# Reading substitutions in a minibinder against LpqH

The starting design is a helical minibinder of 69 residues, and modelling cannot say with confidence how it sits on its target, the lipoprotein LpqH from Mycobacteriaceae.

Target sequence: MSPVQPNQARVTFGTNDAGPFTGVGCETKDGLTTINIEGHLHTTIELTDGEAPAVKSVNIGEIGSDGPALVYVEGVSGTPVVATRDGKNYTVTGSGMASNSASTEPPVDTPFDVAVTCP

Starting binder: MKERYERARRQFKNFAFFHDRIFSEIEKAGRPSPELLAAGRNVTRALREFGRNYLEAGEEYIEDLERNQ

Every structure and outcome here is computed, and none has been checked by experiment. Each round makes substitutions in the parent sequence, meaning the best binder so far.

## Round 1: tyrosine in place of Phe18, tryptophan in place of Asn42

Neither original residue has reliable contacts. Do these larger side chains improve affinity?

Result: No, predicted affinity drops. The variant has no dependable pose either, so contacts cannot explain why.

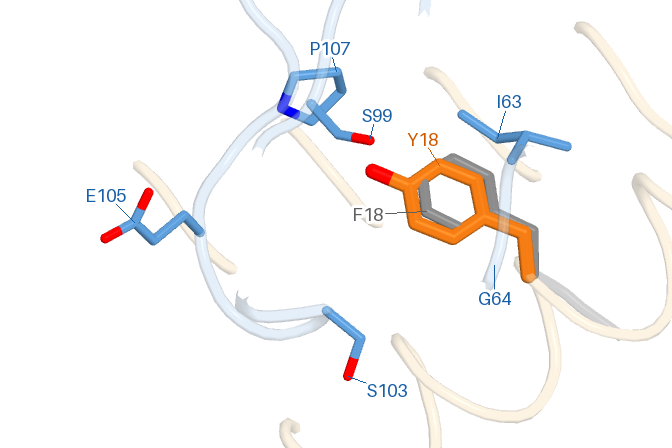
Tyrosine (orange) in place of Phe18 (gray), with the parent laid onto the new pose and target residues, including Ile63, Ser99 and Pro107, in blue. In every panel, a dashed line is a polar contact in that particular model; the discussion ignores those that don't recur across predictions.

## Round 2: aspartate in place of Asn14, tryptophan in place of Phe15

Both positions lie in helix 1, their partners unknown. In which direction does affinity shift?

Result: Downward; affinity is expected to fall. The pair adds negative charge and bulk, but with placement unresolved, neither can be blamed.

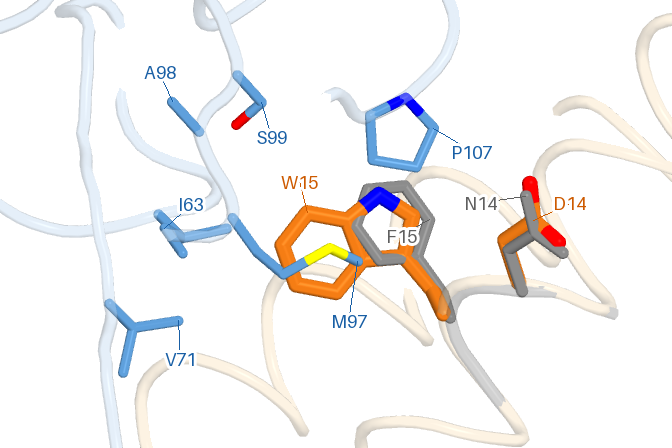
Aspartate and tryptophan in place of Asn14 and Phe15, parent overlaid, with target Ile63, Val71 and Met97.

## Round 3: serine in place of Arg10, leucine in place of Phe17

Helix 1 gives up a positive charge and an aromatic ring, neither with assignable contacts. Is that a help, a hindrance, or neither?

Result: A hindrance to predicted binding. No clear pose emerges to supply a reason.

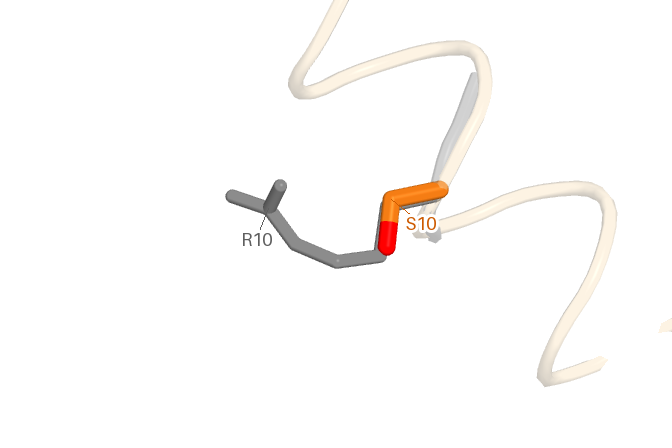
Serine in place of Arg10, parent overlaid, with no target residue near enough to draw.

## Round 4: methionine in place of Lys13, valine in place of Phe18

What these helix 1 residues touch in the parent is uncertain. Does replacing them improve affinity?

Result: No, computed affinity is about steady, and the parent stays. Val18 rests against target Val71 and Met97, while Met13 grazes target Ile63. These nonpolar pairings look reasonable, yet bring no net gain.

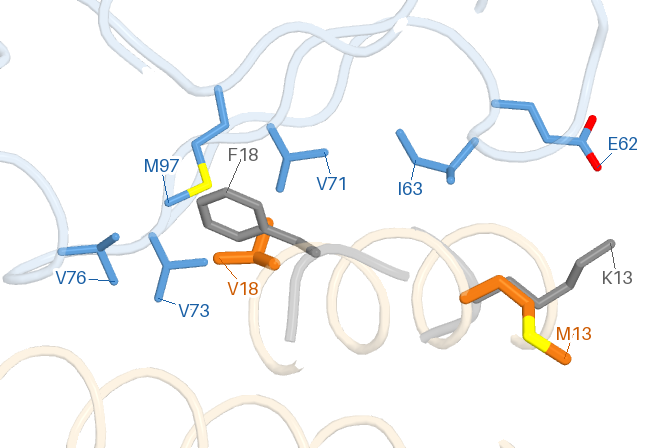
Methionine and valine in place of Lys13 and Phe18, with target Ile63, Val71 and Met97.

## Round 5: phenylalanine in place of Asn42

This polar residue in helix 2 has no established partner. Which way does an aromatic ring move affinity?

Result: Downward, the model predicts. The loss belongs to this single substitution, although the unsettled pose leaves its cause open.

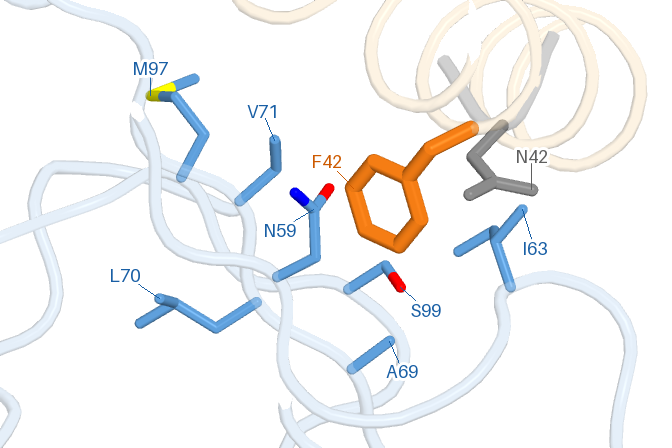
Phenylalanine in place of Asn42, parent overlaid, with target Ile63, Val71 and Met97.

## Round 6: lysine in place of Arg10, glutamate in place of Phe50

Neither old side chain can be placed on the target. What is your verdict on keeping a positive charge in helix 1 while adding a negative one to helix 2?

Result: Neither help nor hindrance to modelled binding. The pose remains uncertain, and the pair is not kept.

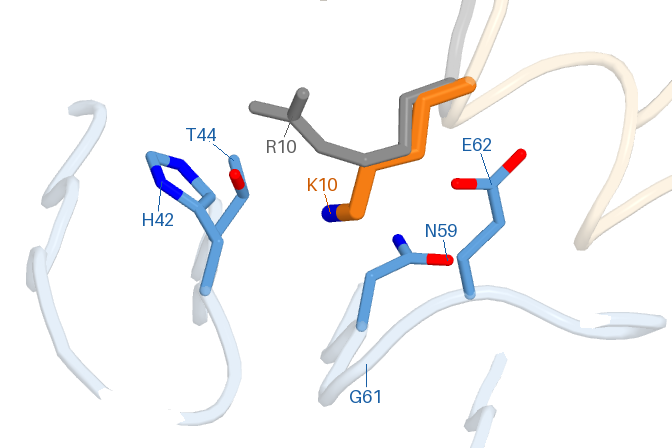
Lysine in place of Arg10, with target His42, Asn59 and Glu62.

## Round 7: glutamine in place of Arg10, tyrosine in place of Gln11

These helix 1 neighbours also lack defined contacts. Does the pair strengthen binding?

Result: No, predicted binding weakens, with no trustworthy pose to interpret. The starting design is still the parent sequence.

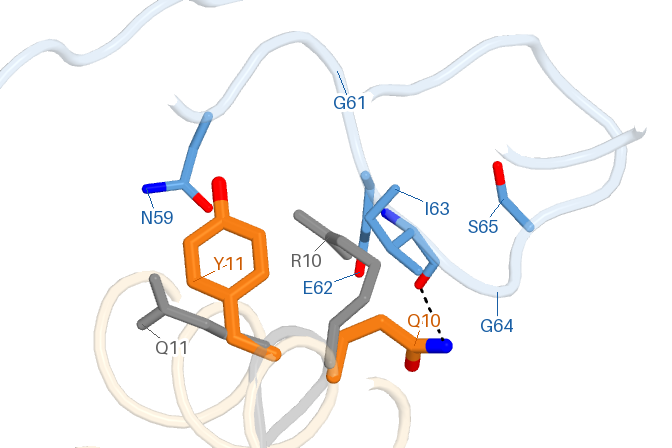
Glutamine and tyrosine in place of Arg10 and Gln11, parent overlaid, with target Asn59, Glu62 and Ile63.

## Round 8: valine in place of Phe15, tyrosine in place of Arg21

Both residues sit in helix 1, without known partners. Can you predict the direction of the shift in affinity?

Result: Upward; computed affinity rises greatly, and this variant becomes the parent sequence. The binder now has a defined pose, with Tyr21 against target Pro107 and Val15 just brushing target Val71 and Val73. Aromatic rings often stack well on proline, and a smaller residue at 15 may let the helix approach the target's strands. Either change, or both, could be responsible.

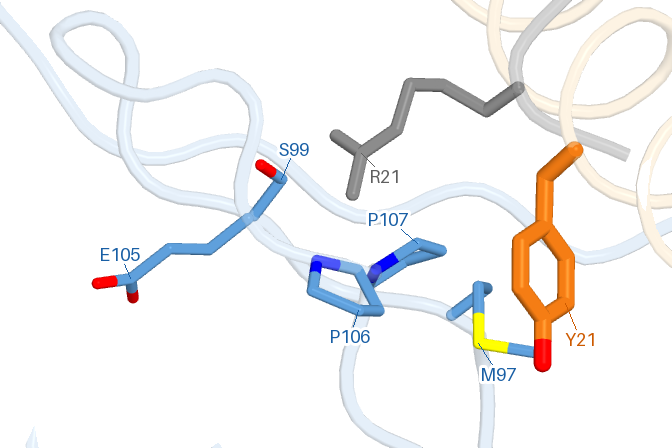
Tyrosine in place of Arg21, with target Met97, Ser99 and Pro107.

## Round 9: glutamate in place of both Arg7 and Gly51

Arg7 lies against target Asn36, while Gly51 makes no lasting contact. Do the glutamates help, hinder, or do neither?

Result: They severely hinder predicted binding. Glu7 sits near target Asp66, suggesting repulsion between like charges. Binder Arg9 also loses its salt bridge to target Glu62, and binder Val43 leaves target Val76. The share due to Glu51 is unknown.

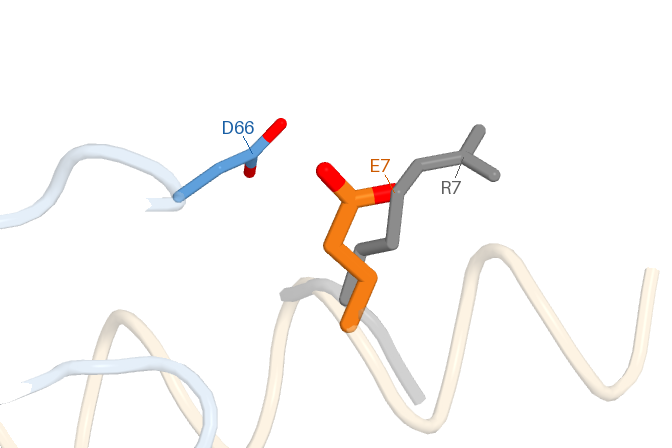
Glutamate in place of Arg7, parent overlaid, with target Asp66.

## Round 10: tyrosine in place of Arg10, histidine in place of Val15

Arg10 leans on target His42 and Glu62, and Val15 skims target Val71 and Val73. Do rings here improve affinity?

Result: No, modelled affinity drops sharply. Tyr10 retains only Glu62, while His15 meets Val71 and hydrogen-bonds to target Asn59. Binder Arg7 and Gln11 gain polar contacts, but the Arg9 salt bridge disappears, as does the packing of Lys13 on target Glu62 and Phe17 on target Ser99. The new bonds apparently fail to repay that disruption.

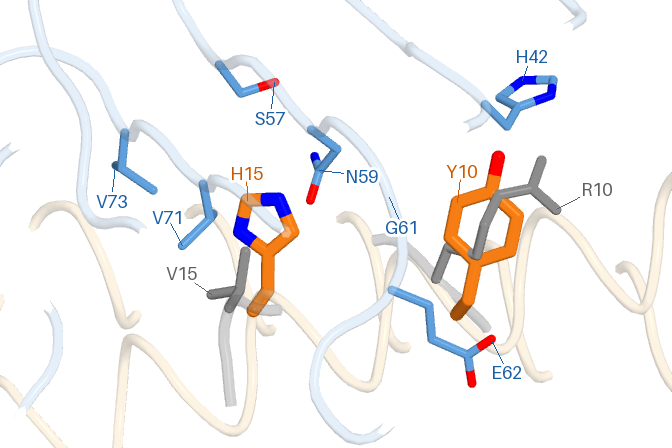
Tyrosine and histidine in place of Arg10 and Val15, with target His42, Asn59, Glu62 and Val71.

## Round 11: isoleucine in place of Phe17, asparagine in place of Phe50

Phe17 nestles among target Ile63, Ser99 and Pro107, and Phe50 meets target Glu46. Where does affinity go without these rings?

Result: Far downward, by prediction, and the binder loses its defined pose. Lost packing around position 17 is a plausible cause, consistent with round 3, but neither round isolates it.

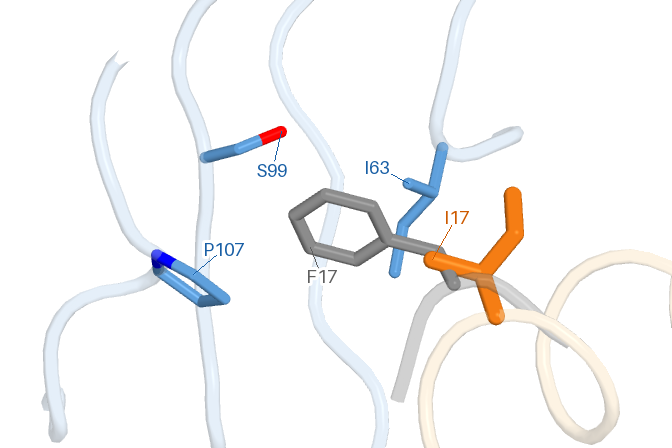
Isoleucine in place of Phe17, with target Ile63, Ser99 and Pro107.

## Round 12: glycine in place of Lys13

Lys13 lies along target Glu62, forms a salt bridge with it, and hydrogen-bonds to the backbone of target Ile63. Is glycine a help, a hindrance, or neither?

Result: A major hindrance to computed binding. Gly13 holds no steady contact, and the pose changes. Glycine probably costs both side-chain contact and helix stability. Methionine, tolerated in round 4 within a different parent and pairing, is at least long and helix-friendly.

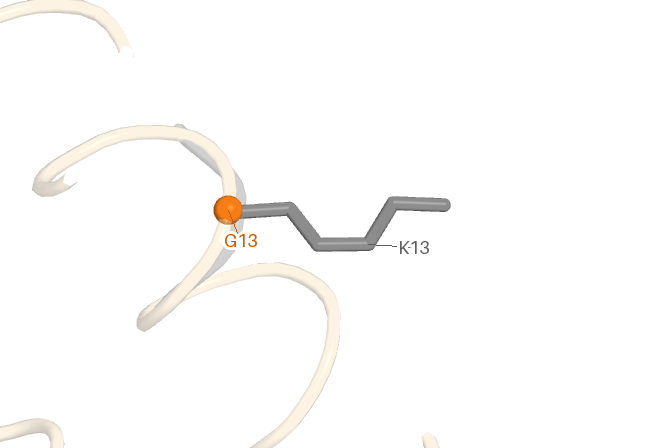
Glycine in place of Lys13, parent overlaid, with no target residue within drawing range.

## Round 13: isoleucine in place of Arg9, tyrosine in place of Phe50

Arg9 forms a salt bridge with target Glu62, and Phe50 rests on target Glu46. Does this pair raise affinity?

Result: No, affinity is expected to fall steeply. The binder sits differently, with Ile9 making no stable contact and Tyr50 against target Gly64. The missing salt bridge may matter, though the added hydroxyl could also contribute.

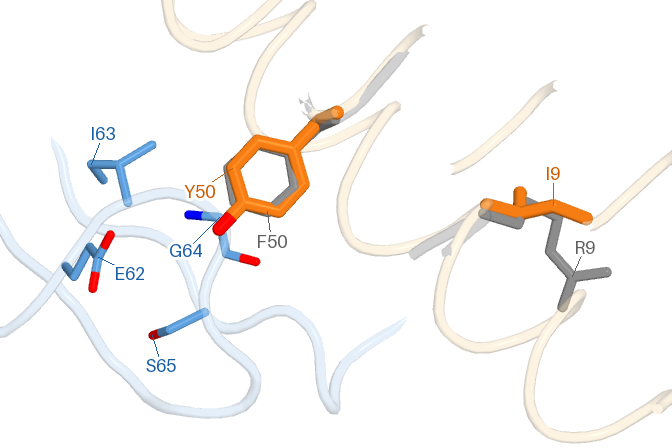
Isoleucine and tyrosine in place of Arg9 and Phe50, parent overlaid, with target Glu62, Ile63 and Gly64.

## Round 14: histidine in place of Arg10, methionine in place of Ile22

Arg10 contacts target His42 and Glu62, while Ile22 touches target Val76. Which way does affinity move?

Result: Downward, by a large predicted margin, so the round 8 variant remains the parent. His10 lies against target Gly61 and Glu62 and hydrogen-bonds to their backbone. Met22 lets go of Val76, which binder Asn42 now touches. Losing arginine's charge near Glu62, or isoleucine's fit on Val76, may outweigh the gains.

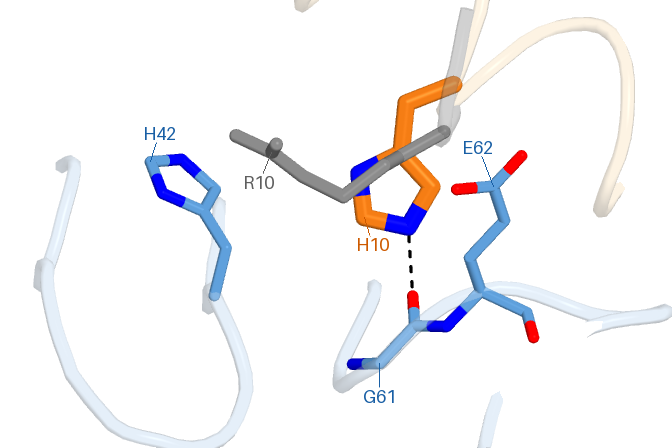
Histidine in place of Arg10, with target His42, Gly61 and Glu62.

## Round 15: glutamate in place of Phe18

Phe18 covers a nonpolar patch formed by target Val71, Val76 and Met97. What is your verdict on glutamate here?

Result: A help to predicted binding, and Glu18 enters the parent sequence. It touches the same residues, and binder Phe17 now reaches Met97 too. The contacts do not readily explain why a charge does better on this patch. Perhaps the ring fits awkwardly, and its removal matters more than what replaces it.

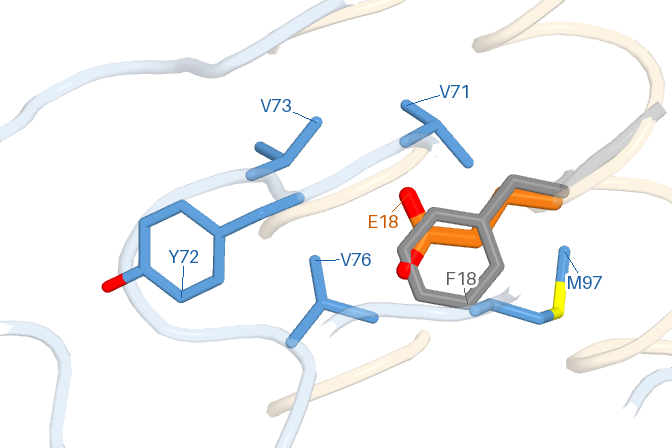
Glutamate in place of Phe18, with target Val71, Val76 and Met97.

## Round 16: leucine in place of Glu18, lysine in place of Asn42

Glu18 sits on target Val71, Val76 and Met97. Asn42 touches target Gly75 and hydrogen-bonds to its backbone. Does replacing them improve affinity?

Result: Yes, modelled affinity improves, and both substitutions are kept. Leu18 adds target Val73 to the existing partners. Lys42 stays against Gly75 without the hydrogen bond, and binder Phe17 loses its contact with Met97. Leucine plausibly suits this hydrophobic patch better than a carboxylate does, but its effect cannot be separated from lysine's.

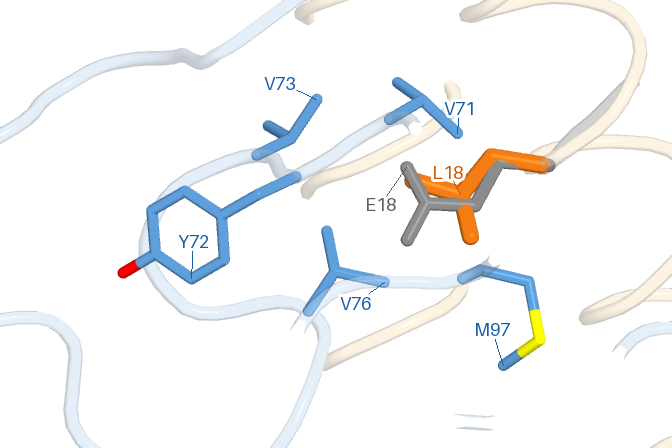
Leucine in place of Glu18, with target Val71, Val73, Val76 and Met97.

## What LpqH wants from a binder

The best design overall is the round 16 variant: MKERYERARRQFKNVAFLHDYIFSEIEKAGRPSPELLAAGRKVTRALREFGRNYLEAGEEYIEDLERNQ

It differs from the start at Val15, Leu18, Tyr21 and Lys42, has a confidently modelled interface, and is predicted to bind far better.

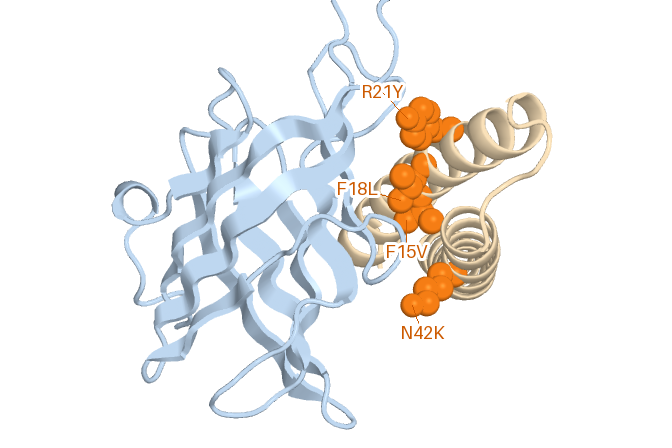
The whole final complex, with the target pale blue, the binder pale orange, and side chains that differ from the start as orange spheres.

Early in helix 1, the predictions favor long, positive side chains around target Glu62. Binder Arg9 and Lys13 form salt bridges with it, and Arg10 lies against it and target His42. Nearby, the polar binder residue Asn14 hydrogen-bonds to target Asn59 and the backbone of target Gly61 and Ile63.

Further along, they favor a compact residue at 15 and an aliphatic one at 18, facing target Val71, Val73, Val76 and Met97. Aromatic rings at 17 and 21 meet target Pro107. Nonpolar binder residues complete the patch, with Ile22, Ala39 and Val43 on target Val76 and Ala46 on target Val73. Helix 2 also sets Lys42 against target Gly75 and Phe50 against target Glu46.

The predictions argue against glycine at 13 and, in the starting design, phenylalanine at 42. Paired substitutions suggest, less directly, avoiding negative charge at 7 near target Asp66, loss of positive charge at 9 or 10, bulky rings at 15, and removal of the ring at 17.